# Side-chain chemistry at the surface of an Imm26 family immunity protein

A surface that mixes aromatic rings, exposed backbone and charged side chains makes competing demands on a binder: nonpolar groups need covering, while polar groups stripped of water need new partners. The site considered here, on an Imm26 family immunity protein from an unclassified Pseudoalteromonas, poses this problem to a helical minibinder of 92 residues. All structures and outcomes below are computational predictions, untested by experiment.

Target sequence, possibly one domain of the protein: MKVVEGAIVSIPFESTYGVCKVLYVSKYFKNIALLKVFSEKLDKNQKHPIILKSDSFELIYTATKLIKNGTWPIIGTEPLSKLDREANKRIVGGDVWVADECMGGATDSELKSLPEMNVFNVIYLEGKVSKFPLKNGCHV

Starting binder: MDEEAKRLLEKAMEKFKKNMEELEKMMKEYGVKSLKELVKVADPEKINDQLNKVVKAQALVIKVKRLSKELEKEADKLFDQLSEISDILGGN

The starting binder meets the target through helix 3, from Pro44 to Arg66. Substitutions are always in the binder. Each variant is compared with the baseline, the best design so far, and is carried forward only if it is predicted to improve on it.

## Helix 3 along the target's strands

The first variant is Leu51→Lys + Asn52→Gln. Both original residues rest on target Val119, and Asn52 also hydrogen-bonds to its backbone. Applied to this binder, the pair is predicted to be detrimental to binding. No reliable pose emerges, so either a charge beside the valine or an overlong amide could be responsible.

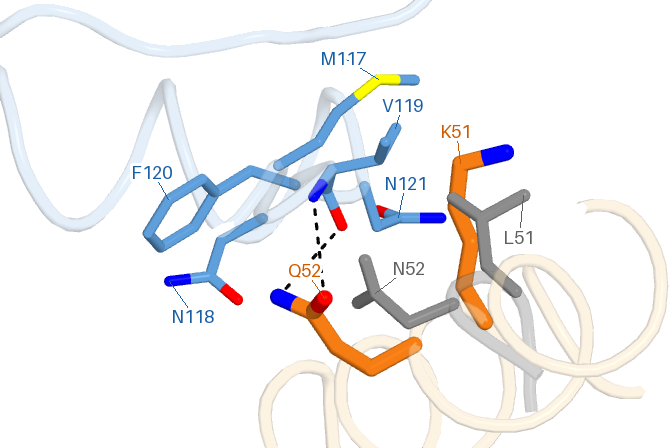
Leu51→Lys + Asn52→Gln near target Asn118, Val119 and Phe120, with old side chains gray, new ones orange and target residues blue. In every panel, a dashed line is a polar contact in that particular model; the text counts only contacts that most of the models share.

Ala59→Thr enlarges a residue lying against target Phe29 and Trp97. In the modelled complex, this variant binds about as favorably as the baseline. Threonine touches target Val92 instead of the rings. Binder Asn52 loses hold of target Val119, while Pro44, Glu45 and Leu51 find new contacts, so gains and losses may cancel.

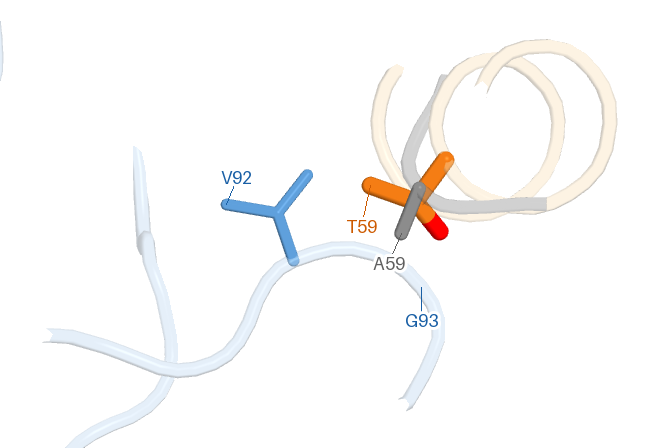
Ala59→Thr near target Val92 and Gly93, with the old binder superposed on the new pose.

Lys63→Leu replaces a residue that forms a salt bridge with target Asp95 and touches Cys102. The predicted verdict is a large gain, and the variant becomes the baseline. Leucine packs against target Trp97 and Cys102; covering this nonpolar patch is probably worth more than an exposed ion pair. The binder's C-terminal end also engages, with Leu89 and Gly90 hydrogen-bonding through their backbones to target Asn121 and Val122, and Asn92 meeting target Lys65.

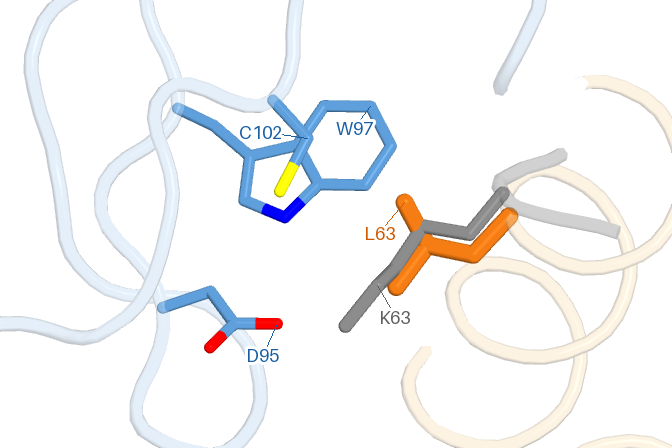
Lys63→Leu with target Asp95, Trp97 and Cys102.

## Helix 3 at the aromatic patches

Asn48→Asp alters an amide that lies against target Phe120 and Tyr124 and hydrogen-bonds to the backbone of Asn121. Evaluated for its effect on predicted binding, it is strongly unfavorable. Aspartate keeps the hydrogen bond and the Phe120 contact but leaves Tyr124. The two side chains are nearly identical in shape, which points to the cost of partly burying a negative charge.

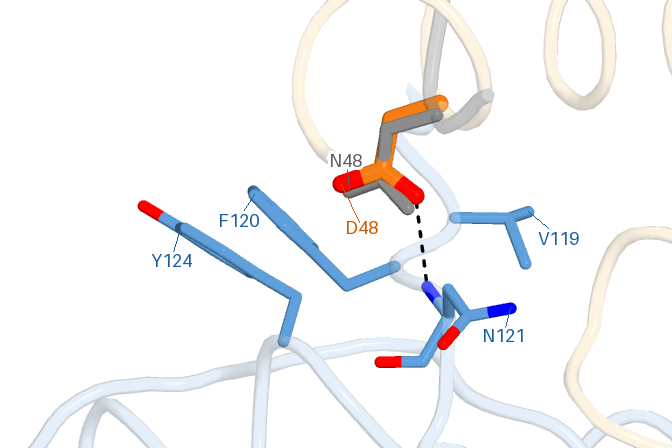
Asn48→Asp with target Phe120, Asn121 and Tyr124.

Leu51→Ile + Ile62→Val changes the residue on target Val119 together with one spanning target Tyr28, Phe29 and Trp97. In the prediction, this variant looks much the same as the baseline. Ile51 adds target Asn121, while the shorter Val62 gives up Phe29. Neighboring contacts shift too, and the separate effects cannot be resolved.

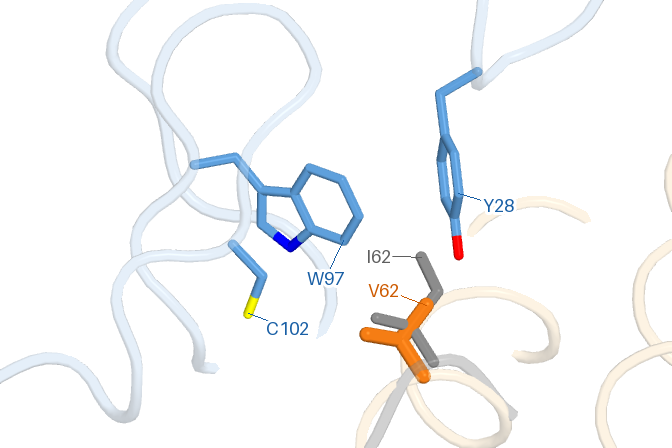
Ile62→Val near target Tyr28, Trp97 and Cys102, with the old binder superposed on the new pose.

Glu45→Met + Asn48→Asp pairs a change at a residue that only grazes target Tyr124 with the charged replacement of the amide beside Phe120 and Tyr124. The combination is predicted to be highly detrimental to binding. The complex has no dependable pose. Asp48 alone was already costly, so little can be learned about methionine.

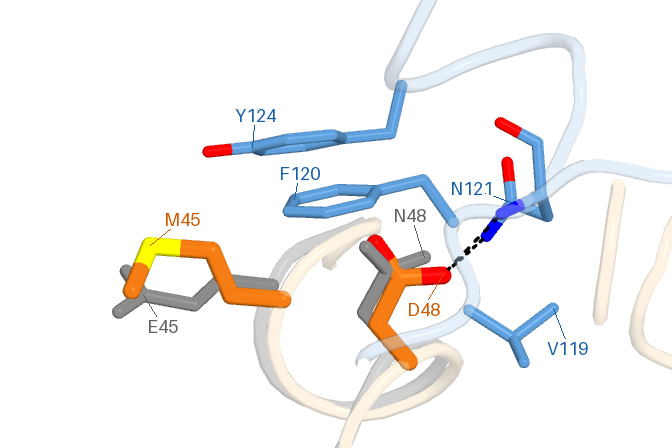
Glu45→Met + Asn48→Asp near target Phe120, Asn121 and Tyr124.

## The flanks of the interface and the supporting helices

Lys56→Leu replaces a side chain that just brushes target Glu116. The modelled variant binds more favorably than the baseline and takes its place. Leucine settles against target Val92, apparently exchanging a marginal polar encounter for useful hydrophobic packing.

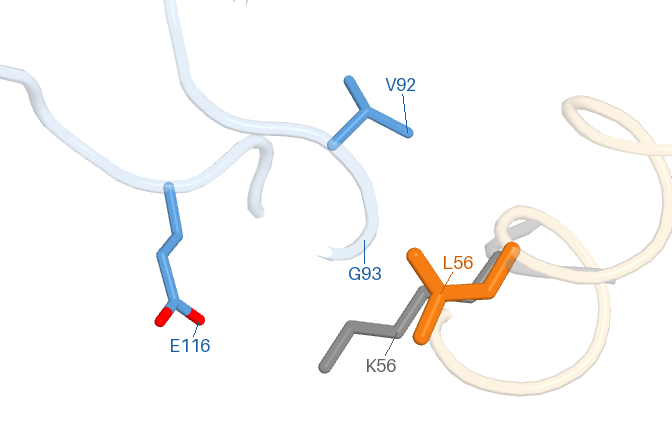
Lys56→Leu with target Val92, Gly93 and Glu116.

Asn48→Asp is now made on the Leu56 baseline, where the asparagine still touches target Phe120 and Tyr124 and bonds to the Asn121 backbone. The computed verdict is a large loss. The hydrogen bond survives and Tyr124 is again released; added packing against target Asn121, and of binder Gln58 against target Phe29, does not appear to offset the charge.

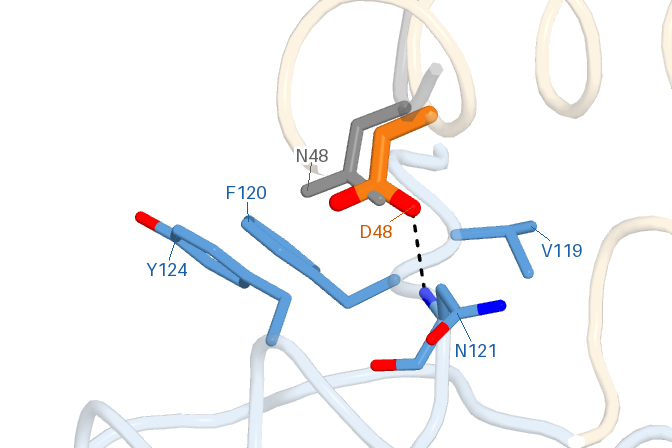
Asn48→Asp with target Val119, Phe120, Asn121 and Tyr124.

In Leu56→Ile + Arg66→Lys, the leucine starts on target Val92, while the arginine touches target Tyr28, bonds to the Asp100 backbone and pairs with Glu101. The predicted effect on binding is favorable, and both substitutions enter the baseline. Ile56 moves onto target Gly93, and Lys66 preserves the arginine's interactions. A branched side chain may fit well over glycine, but neither substitution can be credited alone.

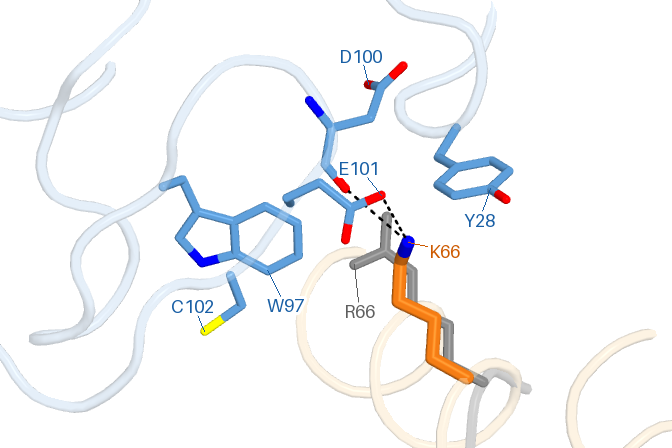
Arg66→Lys with target Tyr28, Asp100 and Glu101.

Lys11→Glu reverses a charge on helix 1, which has no persistent target contact at this position. As modelled, it makes little difference. Glutamate likewise stays clear of the target, which probably explains the tolerance.

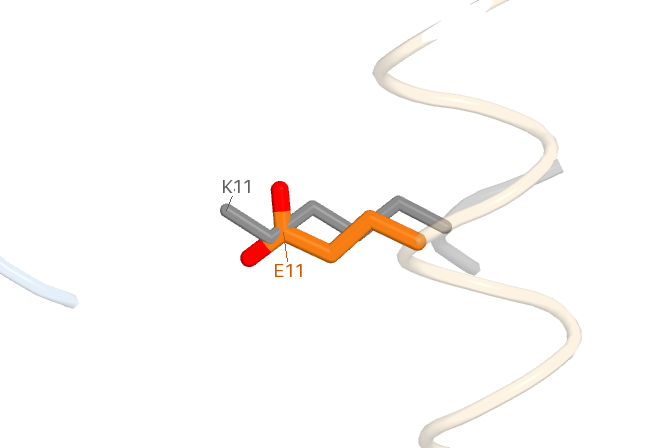
Lys11→Glu, with no target residue near enough to be drawn.

Glu45→Asp + Leu51→Gln shortens the residue skimming target Tyr124 and makes the one on Val119 polar. Applied together, the substitutions are predicted to weaken binding. Asp45 makes no lasting contact. Gln51 still reaches target Val119, but binder Asn52 and Val55 no longer pack there. As with Lys51, a polar group may suit this patch poorly, although neither was tested alone.

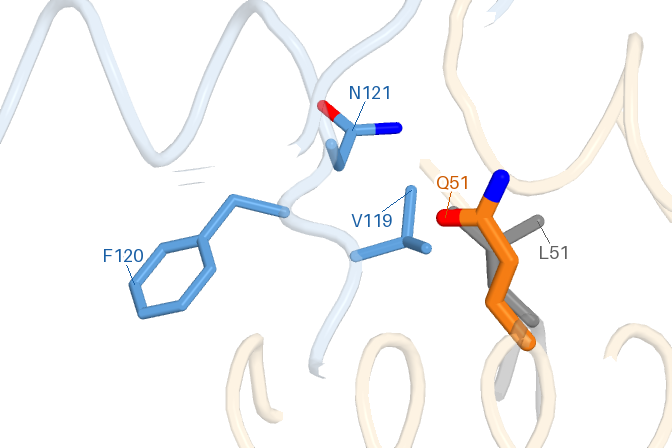
Leu51→Gln with target Val119, Phe120 and Asn121.

## Helix 3 around the target's Tyr28, Phe29 and Trp97

Ile62→Leu moves the branch point of the side chain that spans target Tyr28, Phe29 and Trp97. In the computed complex, the variant binds less favorably than the baseline. Leucine retains only Tyr28, suggesting that this cluster selects for shape as well as hydrophobicity.

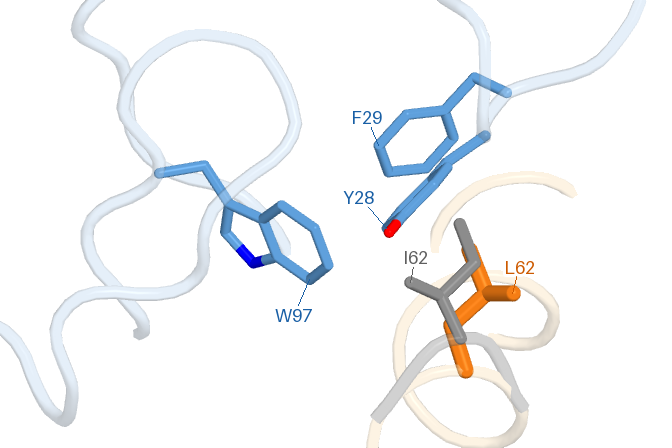
Ile62→Leu with target Tyr28, Phe29 and Trp97.

Asn52→Glu + Lys66→Ile alters polar contacts at separate sites. Asn52 here hydrogen-bonds to target Asn118 and the Val119 backbone, and Lys66 engages target Tyr28, Asp100 and Glu101. The predicted verdict is a large loss. Glu52 still touches Val119 but loses the hydrogen bonds, and Ile66 has no stable partner. Glutamate cannot donate a hydrogen bond and isoleucine cannot pair with an acid, so both may contribute.

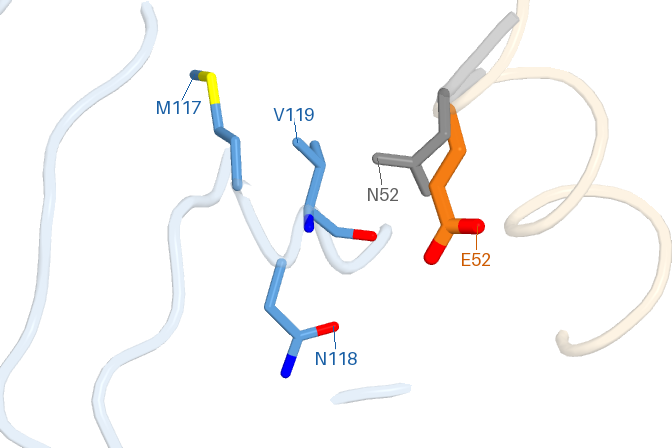
Asn52→Glu with target Met117, Asn118 and Val119.

Ala59→Ile adds bulk against target Phe29 and Trp97. Its computed effect on binding is unfavorable. Isoleucine keeps both rings and reaches target Val92, but binder Ile56 loses target Gly93 and Ile62 loses Trp97. The larger residue seems to displace its neighbors; the smaller threonine also rearranged contacts, though without a net penalty.

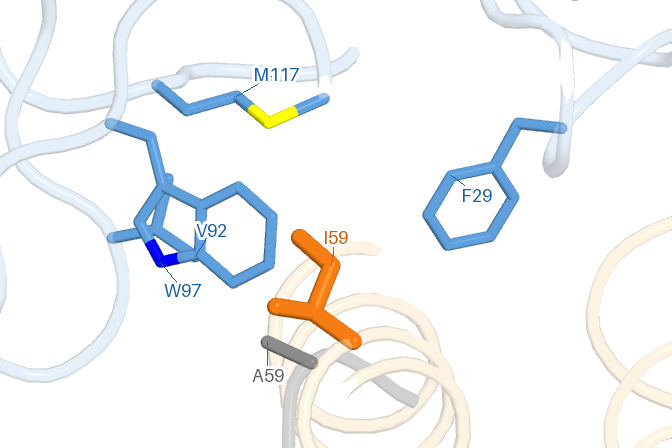
Ala59→Ile with target Phe29, Val92, Trp97 and Met117.

Ile62→Leu + Asn92→Asp combines a change at the aromatic cluster with one at the binder's last residue, which rests on target Lys65. The prediction makes this a step backward. Asp92 gains a salt bridge to that lysine, but Leu62, while touching target Tyr28 and Phe29, again misses Trp97, and binder Lys66 loses its bond to the target's Asp100 backbone. The terminal ion pair seems insufficient to compensate.

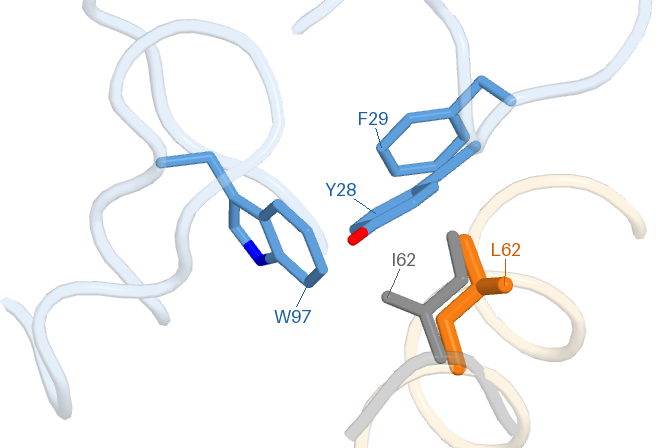
Ile62→Leu beside target Tyr28, Phe29 and Trp97.

Ile62→Val, this time alone, trims a carbon from the residue contacting target Tyr28, Phe29 and Trp97. It is predicted to be detrimental to binding. Valine again falls short of Phe29. Its earlier neutral result may reflect compensation by Ile51 or the different baseline.

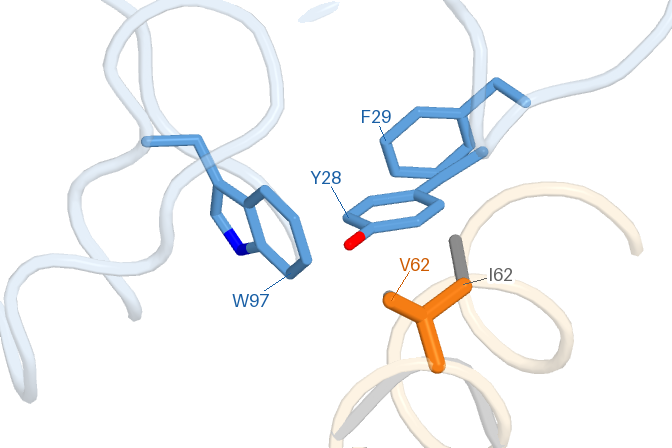
Ile62→Val with target Tyr28, Phe29 and Trp97.

## Helix 4 and the C-terminal loop

Gly91→Gln adds a side chain where the binder's loop passes lightly over target Lys65, Asn121 and Val122. The modelled variant binds about as well as the baseline. Glutamine packs against target Asn121 and Ile123, and binder Phe79 reaches target Lys30, but binder Asp87 loses its hydrogen bond to target Asn31, perhaps cancelling the benefit.

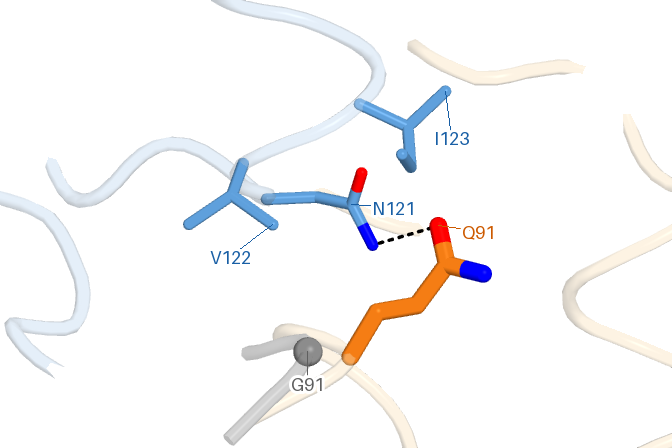
Gly91→Gln with target Asn121, Val122 and Ile123.

Leu35→Ile + Ser83→Thr changes a helix 2 residue with no regular target contact and a helix 4 residue that grazes target Lys30. The computed verdict is a gain, and both substitutions are carried forward. Thr83 and binder Phe79 now pack against Lys30, plausibly along its aliphatic stem. Ile35 remains off the interface, but an indirect contribution through the fold cannot be excluded.

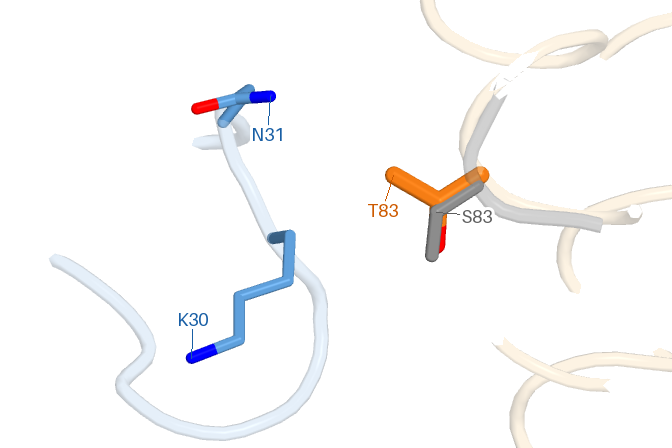
Ser83→Thr with target Lys30 and Asn31.

Lys11→Glu + Gly90→Leu joins the remote charge reversal to a change at the glycine whose backbone bonds to that of target Val122. The predicted effect on binding is neutral. Glu11 stays away from the target. Leu90 keeps the backbone bond, adds one to target Asn121 and packs against target Thr62 and Ala63, while binder Asn92 loses its bond to the target's Lys65 backbone. The contacts do not clearly explain why the added packing brings no gain.

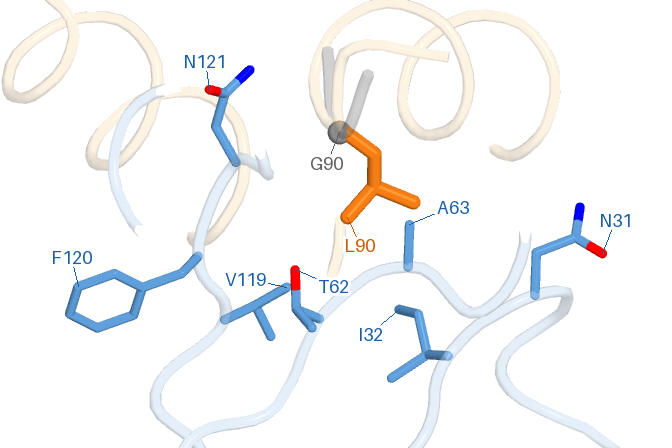
Gly90→Leu with target Thr62, Ala63 and Asn121.

## The interface as a whole

The best design carries Leu35→Ile + Lys56→Ile + Lys63→Leu + Arg66→Lys + Ser83→Thr. It has a confidently modelled interface and is predicted to bind far more favorably than the starting binder.

Final sequence: MDEEAKRLLEKAMEKFKKNMEELEKMMKEYGVKSIKELVKVADPEKINDQLNKVVIAQALVILVKKLSKELEKEADKLFDQLTEISDILGGN

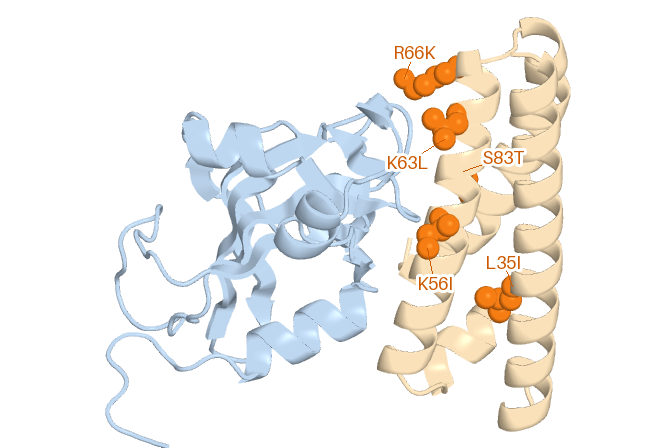
The final complex, with the target pale blue, the binder pale orange and side chains that differ from the start shown as orange spheres.

The predictions favor a closely fitted nonpolar face on helix 3. Leucine at binder position 63 covers target Trp97 and Cys102, isoleucine at 62 spans Tyr28, Phe29 and Trp97, and a small residue at 59 leaves its neighbors room. Leucine or isoleucine suits position 56, beside target Val92 and Gly93, while aliphatic residues at 51 and 55 cover target Val119.

Around this face, the favored polar residues are neutral asparagines at 48 and 52, bonding to the target backbone at Asn121 and Val119, and a positive side chain at 66 for target Asp100 and Glu101. Helix 4 extends the interface through Phe79 and Thr83 on target Lys30 and backbone bonds to target Asn121 and Val122.

The predictions argue most firmly against aspartate at 48, and also against leucine or valine at 62 and isoleucine at 59. On the weaker evidence of paired substitutions, they discourage polar residues at 51, replacement of Asn52 and loss of the charge at 66.